An arginine on a β-strand, its long side chain able both to pack and to donate hydrogen bonds, was the most distinctive residue of a site on a UPF0033 domain-containing protein from Chloroflexota. This protein was the target, and the binder was a nanobody of 124 residues.

Target sequence: MARIVRTVDLRAGIELCTDSPIGRVQQALAGLGPEEAVAVWVKGYADEFTVTAWAKRNGYTVLEVQREGEEARILLGVSS

Starting nanobody: ELQLVESGGGLVQAGGSLTVSCAASGRTESIYVMGWSRQAPGKERELVAGIDFFGDTEYADSVKGRFTISRDNAKNTLYLQMNSLKPEDTAMYYCAASSRYRAGNLLSIPYEYWGQGTQVTVSG

Co-folded model of the target and the binder:
Amino acid sequence: MARIVRTVDLRAGIELCTDSPIGRVQQALAGLGPEEAVAVWVKGYADEFTVTAWAKRNGYTVLEVQREGEEARILLGVSS
Amino acid sequence: ELQLVESGGGLVQAGGSLTVSCAASGRTESIYVMGWSRQAPGKERELVAGIDFFGDTEYADSVKGRFTISRDNAKNTLYLQMNSLKPEDTAMYYCAASSRYRAGNLLSIPYEYWGQGTQVTVSG
């Protein structure tokens, strides 16, 4: 099972900057090893779709998604 | 709440084909995996096919090459096309859904939602 090495929390707004949610995810994925994962927390279905679709399109693996209510935790990894 | 209703079961001769359907209604936005399970008399329930929200599929070895799972997202309907049916495919077939996704494990994740089943009987 992949080890979570970084977490990106997109549920709270970025109050003092205009960072894109995907930009923060890209930064967290930098240098990620094959047995490592980045956890991404999202609120709302639109942000969840944006993250999972982007990851798939860019060659990352969506390892797990677990939704509870309006929040979800997405685990992203690198393809083997 | 999420409801799953199967239909399309029936009696079919060995070597024949049958498609079963599962209509999903209610809160479908949190469902990442859907699948088909079957239970023959006296046997444990067996997951035979799964499909994730990307459209990737997995099959049990016992049905691989004969069964095809598919989904129509516009209609919230899951299908199982069963070809080259054998008497050992006789079972109650259940539609299942999960709010949990794990890549490469569609037949191993816990499924939380289940329909009441549709009977498939293969005479042979």
């Amino acid at each position: 099972m992949a080890r979570i090495v970084r977490t990106v929390d997109l549920r709270a707004g970025i109050e003092l900057c205009t960072d894109s949610p995907i930009g923060r995810v890209q930064q967290a994925l930098a240098g990620l090893g094959p047995e490592e994962a980045v956890a991404v927390w999202v609120k709302g279905y639109a942000d969840e779709f944006t993250v999972t679709a982007w990851a798939k399109r860019n060659g990352y693996t969506v390892l797990e998604v677990q939704r509870e209510g309006e929040e979800a935790r997405i685990l992203l990894g690198v393809s083997s | 709440e999420l409801q799953l209703v199967e239909s399309g079961g029936g009696l079919v001769q060995a070597g024949g084909s049958l498609t079963v359907s599962c209509a999903a209604s209610g809160r479908t936005e949190s469902i990442y995996v859907m699948g088909w399970s079957r239970q023959a008399p006296g046997k444990e329930r067996e997951l035979v096919a799964g499909i994730d929200f990307f459209g990737d599929t997995e099959y049990a070895d016992s049905v691989k090459g004969r069964f095809t799972i598919s989904r129509d997202n516009a209609k919230n309907t899951l299908y199982l096309q069963m070809n080259s049916l054998k008497p050992e495919d006789t079972a109650m077939y259940y539609c299942a859904a999960s709010s949990r996704y794990r890549a490469g494990n569609l037949l191993s994740i816990p499924y939380e939602y289940w329909g009441q089943g549709t009977q498939v009987t293969v005479s042979g």

All structures and binding outcomes described here were computed, and none was measured. Residues are numbered sequentially along each chain, without an antibody numbering scheme.

The arginine, R67, ended a stretch of target strand running from V62, beside the helical residues Y45, E48, T52 and K56. In the binder's CDR1, E29 rested on target Y45, and Y32 reached target E48, V65 and R67. In CDR2, F54 lay against target K56 and V62, and D56 formed a salt bridge with the same lysine. In CDR3, Y101, R102 and A103 followed the target strand. Each trial was made from, and compared with, the best design so far, called the working design.

Trial 1 combined E29M, Y32E and A103W. Binder E29 had packed against target Y45, Y32 had hydrogen-bonded to target E48 and R67, and A103 had paired its backbone with target L63. The modelled interface deteriorated sharply, and the variant could not be placed reliably. A glutamate near target E48 may have been repelled, although any of the substitutions could have contributed.

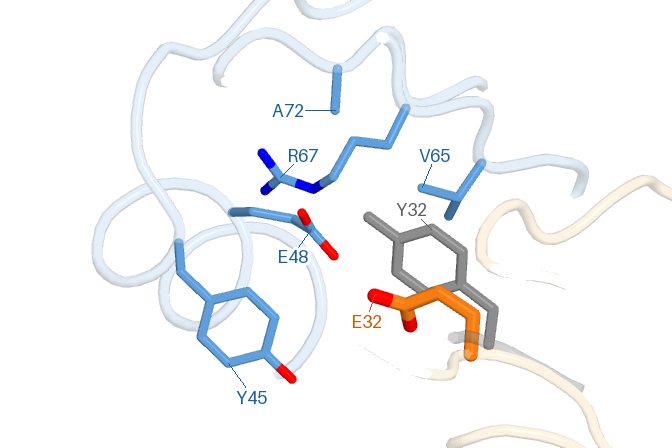
Y32E is overlaid on the earlier pose near target Y45, E48, V65 and R67, with the old side chain gray, the new one orange and target residues blue. These views use one predicted model apiece and draw its polar contacts as dashes; a bond that most other predictions lack is treated as absent in the text.

In trial 2, F54W changed the ring lying on target K56 and V62, and Y101I replaced the one covering target V62, E64 and V65. The variant was expected to be a much weaker binder. No dependable pose emerged. Tryptophan may have been too large, or the branched isoleucine a poor substitute for a flat ring.

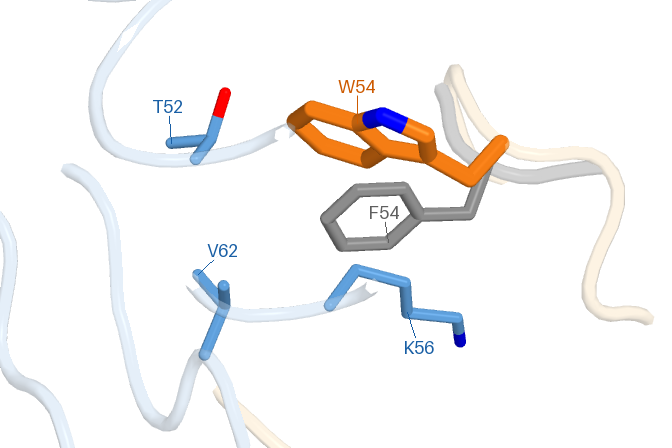
F54W is overlaid on the earlier pose beside target T52, K56 and V62.

Trial 3 introduced F53M, E58N and S99N. Binder F53 had only grazed target T52 and V65, S99 had brushed target V65 through R67, and E58 had no lasting contact. The modelled interface improved, and all three substitutions entered the working design. M53 now packed against target V65, while N99 remained marginal and N58 unengaged. Flexible methionine plausibly fitted the valine better than a rigid ring had, but its effect was not isolated.

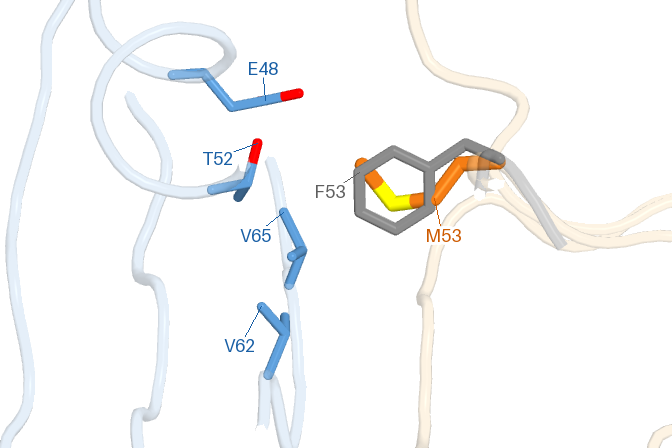
F53M is shown with target E48, T52, V62 and V65.

Trial 4 paired Y32K with N99T, replacing the tyrosine bonded to target E48 and R67 and an asparagine in slight contact with target V65 and R67. A far weaker binder was predicted, with no trustworthy placement. Lysine could in principle complement the target's glutamate, but it would also bring positive charge close to the arginine.

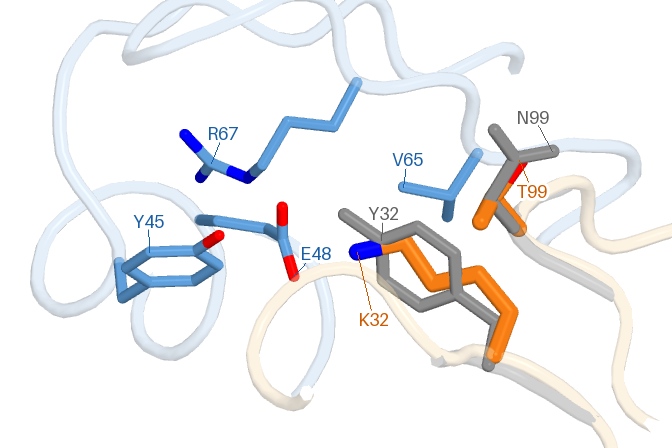
Y32K and N99T are overlaid on the earlier pose near target Y45, E48, V65 and R67.

F54V was the only substitution in trial 5. In the working design, this phenylalanine lay against target T52, K56 and V62. The modelled interface deteriorated greatly, leaving the pose uncertain. Since valine is also hydrophobic, the position probably needed the ring's reach and breadth to span the target's helix and strand.

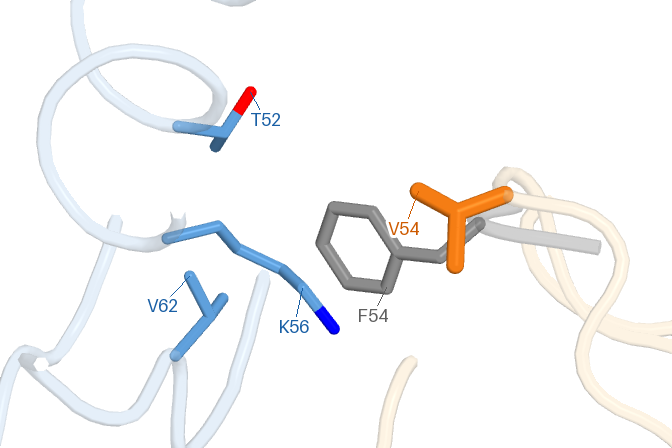
F54V is overlaid on the earlier pose beside target T52, K56 and V62.

Trial 6 made F54Y and Y101V. Binder F54 had contacted target T52, K56 and V62, while Y101 had covered target V62 through V65 and bonded to the V65 backbone. This variant was expected to bind much more weakly and had no convincing pose. Valine retains the backbone groups for that bond, so lost ring packing, or a poorly accommodated hydroxyl at binder position 54, offered a plausible explanation.

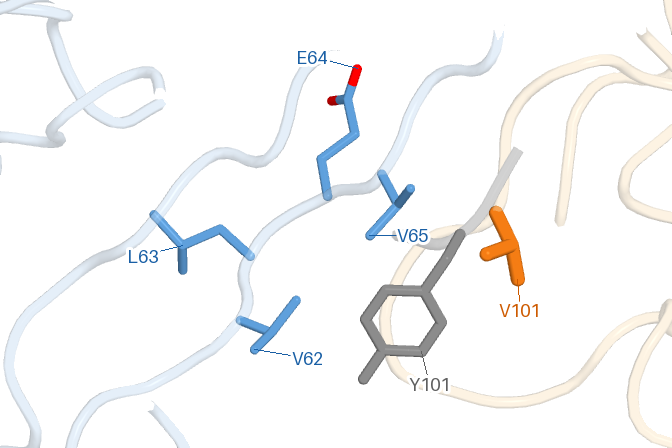
Y101V is shown along target V62, L63, E64 and V65.

Trial 7 tested T28Y, at a CDR1 position with no persistent target contact. The modelled interface was about as good as before, and the working design was kept. The tyrosine found no steady partner either, which suggested that it lay outside the interface. Binder Y101 lost its packing on target L63 without evident cost.

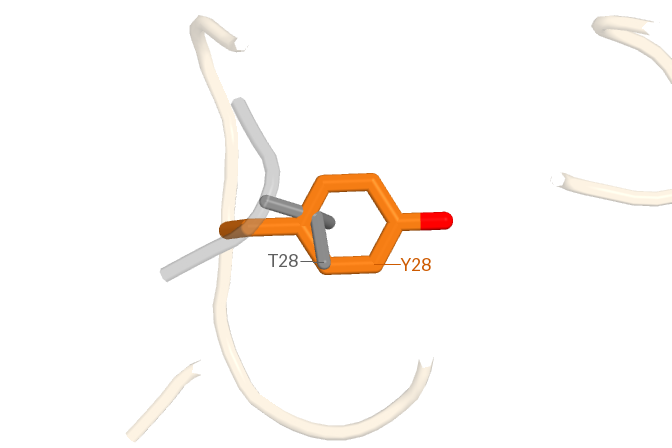
T28Y is shown with no target residue near enough to be drawn.

Trial 8 brought together Y32P, M53F and Y101S. All three original side chains had touched target V65, with Y32 also reaching target E48 and R67, and Y101 extending along the strand. The result was a severe deterioration of the modelled interface, and no reliable pose. Serine would remove most of a ring's packing surface, and proline might distort CDR1, but the effects could not be separated.

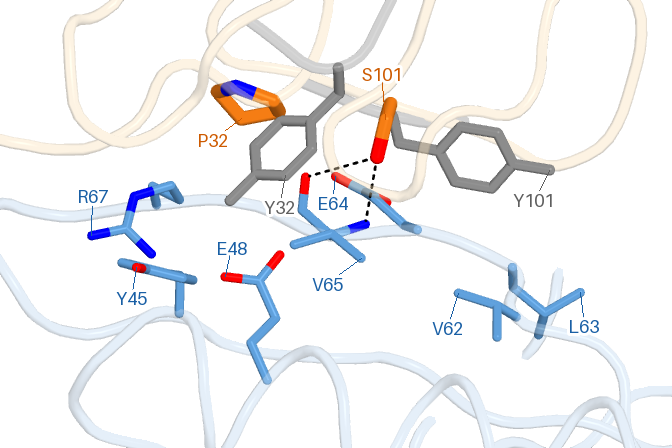
Y101S and Y32P are shown with target Y45, E48, V62 through V65, and R67.

In trial 9, R27S altered a residue with no stable target contact, and A103L enlarged the one paired with target L63. Predicted binding was essentially unchanged, so neither was adopted. Binder L103 kept the backbone hydrogen bond and the packing on target L63, while the salt bridge from binder D56 to target K56 disappeared. A contact made largely through the backbone may have had little to gain from a longer side chain.

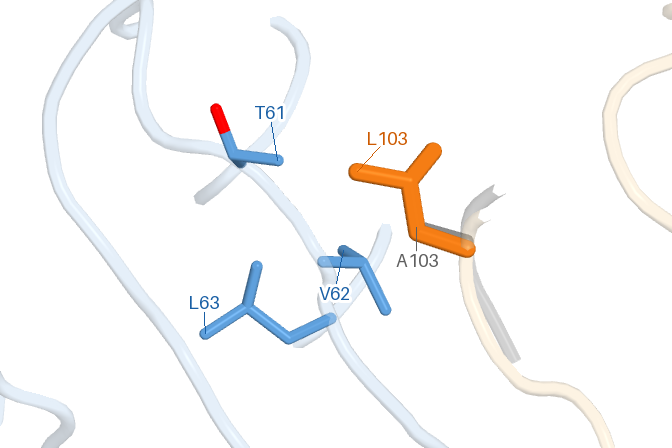
A103L is shown beside target T61, V62 and L63.

Trial 10 combined Y32V and R100L. Binder Y32 had packed on target E48, V65 and R67, hydrogen-bonding to the charged pair, and R100 had rested on target Q66. The variant was expected to be a stronger binder and became the working design. V32 packed against target R67, and L100 against target E64 and Q66. Binder E29, I31 and N99 gained backbone hydrogen bonds to target R67, although binder D56 lost its salt bridge and Y101 its contact with target L63. The smaller valine may have let the loops close around the arginine, with leucine supplying a compact surface against the strand; neither substitution was tested alone.

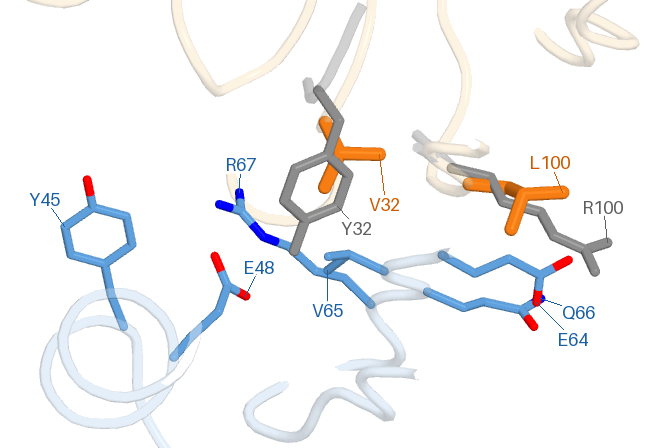
Y32V and R100L are shown with target Y45, E48 and E64 through R67.

Trial 11 restored three starting residues through M53F, N99S and L100R. Binder M53 had packed on target V65, N99 had bonded to the backbone of target R67, and L100 had covered target E64 and Q66. The modelled interface deteriorated markedly. Yet F53 packed on target T52 and V65, S99 hydrogen-bonded to target Q66, and R100 and D56 formed salt bridges with target E64 and K56, respectively. These apparently favorable contacts did not explain the result.

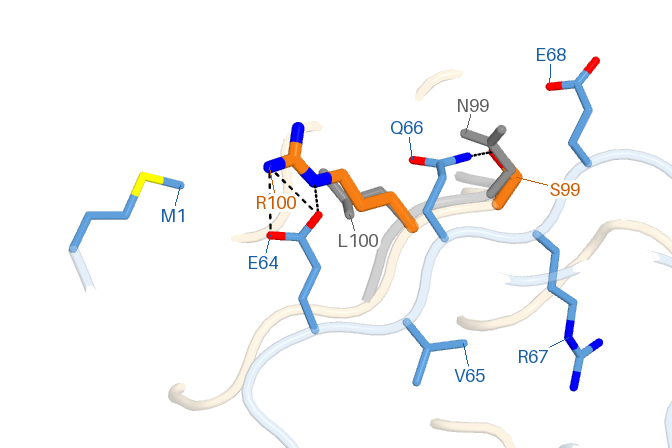
L100R and N99S are shown with target M1 and E64 through E68.

Trial 12 changed CDR3 with N99T, L100R and R102S. Binder N99 had held the backbone of target R67, L100 had lain on target E64 and Q66, and R102 had formed a salt bridge with that glutamate. A much weaker binder was expected. T99 kept the backbone pairing and added bonds to target Q66, while S102 scarcely reached the strand and R100 took over the salt bridge. Apparently, a charge at position 100 could not stand in for the original leucine and arginine.

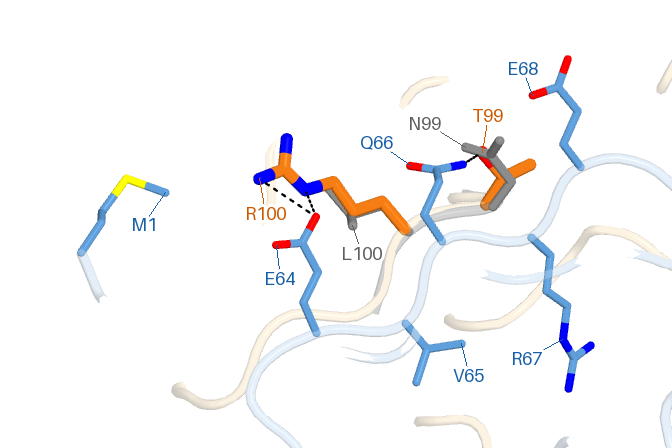
N99T and L100R are shown with target M1 and E64 through E68.

Trial 13 made R102W alone, replacing the arginine that packed against target E64 and paired with its charge. The modelled interface deteriorated badly, and the binder had no well-defined position. Tryptophan cannot form a salt bridge, so the lost charge, perhaps with the added bulk, was the likely cause.

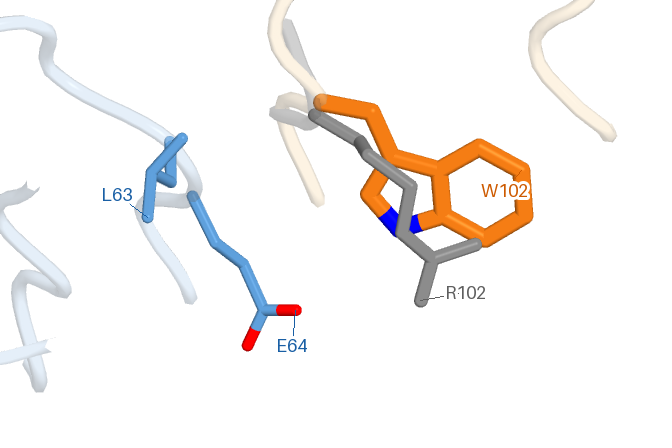
R102W is shown beside target L63 and E64.

Trial 14 made N99S alone. The asparagine had bonded to the backbone of target R67 through both its main chain and its side chain. The modelled interface improved, and serine was carried into the working design. S99 preserved the main-chain pairing and added backbone and side-chain hydrogen bonds with target Q66. Its short hydroxyl side chain probably fitted the strand more closely. This also suggested that the loss in trial 11 had come from M53F, L100R or both.

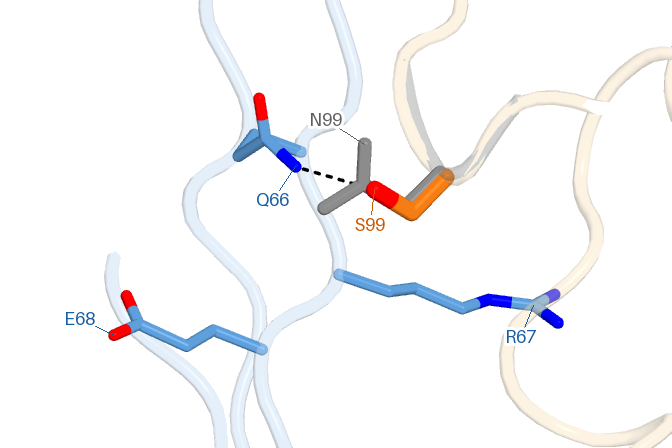
N99S is shown with target Q66, R67 and E68.

Trial 15 introduced T28Y, N58E and L100R. Of the original residues, only L100 had steadily touched the target, at E64 and Q66. The variant was expected to be a far weaker binder. Y28 and E58 remained unengaged, while R100 kept the packing and added a salt bridge to target E64, so the contacts alone gave no explanation. Because T28Y had been neutral earlier, suspicion fell mainly on the arginine, which may have been costly to desolvate or have competed with binder R102. An effect of N58E could not be excluded.

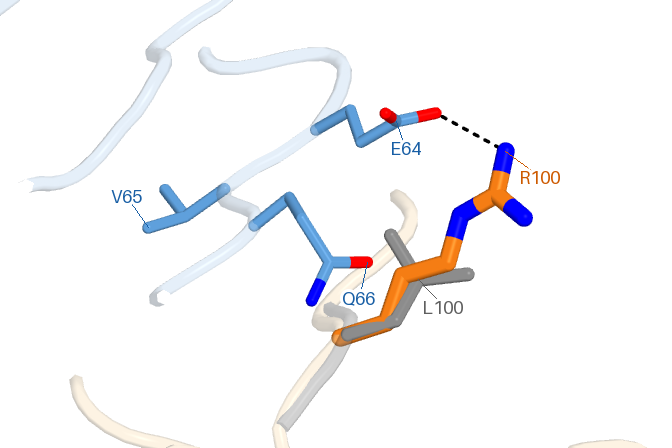
L100R is shown against target E64, V65 and Q66.

Trial 16 combined T28Y, V32S and L100R. Binder T28 had no regular partner, V32 had packed on target R67, and L100 on target E64 and Q66. The modelled interface deteriorated steeply. Y28 stayed unengaged, S32 only skimmed target V65 and R67, and R100 formed a salt bridge with target E64 but left Q66. Backbone bonds from binder E29 to target R67 and from binder S99 to target Q66 were lost, suggesting that the nonpolar side chains had helped hold the loops in place.

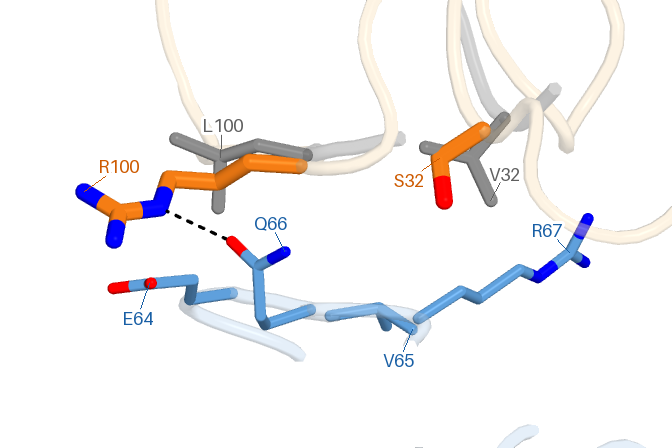
L100R and V32S are shown with target E64 through R67.

Trial 17 made S30F, L100K and Y101A. Binder S30 had lightly touched target Y45 and R67, L100 had covered target E64 and Q66, and Y101 had lain on target V62, E64 and V65. Much weaker binding was predicted, without a credible pose. Loss of the ring was a plausible cause, since every replacement of Y101 had fared poorly, though always alongside other substitutions.

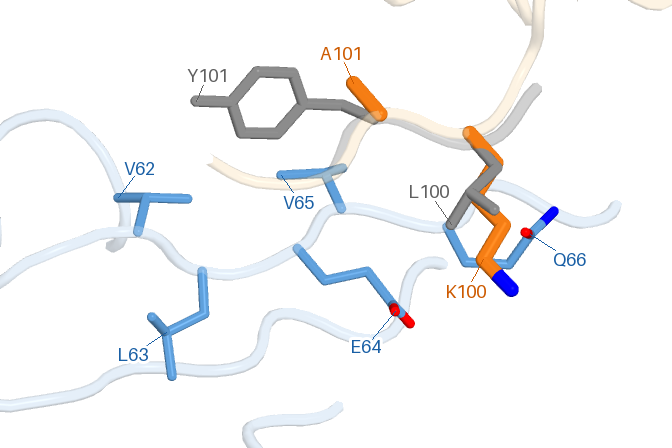
Y101A and L100K are shown along target V62 through Q66.

The best design overall was the one from trial 14. It differed from the start by Y32V, F53M, E58N and R100L, position 99 having returned to serine. Its interface was predicted with confidence, and it was expected to be a much stronger binder than the starting nanobody.

Final nanobody: ELQLVESGGGLVQAGGSLTVSCAASGRTESIVVMGWSRQAPGKERELVAGIDMFGDTNYADSVKGRFTISRDNAKNTLYLQMNSLKPEDTAMYYCAASSLYRAGNLLSIPYEYWGQGTQVTVSG

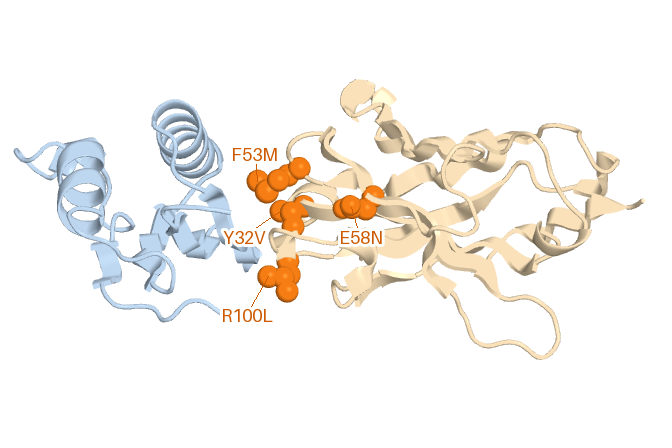
The final complex is shown with the target pale blue, the binder pale orange and the side chains that differ from the start as orange spheres.

For this target, the predictions favored a CDR3 that paired with the strand, through backbone bonds from binder S99, Y101 and A103 to target R67, V65 and L63, respectively. Along that loop they favored a small serine at 99 for target Q66, a nonpolar leucine at 100, an aromatic ring at 101, and an arginine at 102 for target E64. In CDR1, a compact valine at 32 suited target R67, accompanied by backbone bonds from binder E29 and I31. In CDR2, the preferred pair was a flexible methionine at 53 against target V65 and a phenylalanine at 54 across target T52, K56 and V62.

The predictions argued most directly against shrinking binder F54 to valine or exchanging R102 for tryptophan. Combined substitutions also counted against removing the ring at 101, placing a positive charge at 100, or putting a charged residue, serine or proline at 32. The changes tried at binder positions 27 and 28, and leucine at 103, offered little, and an extra salt bridge was no assurance of a better modelled interface.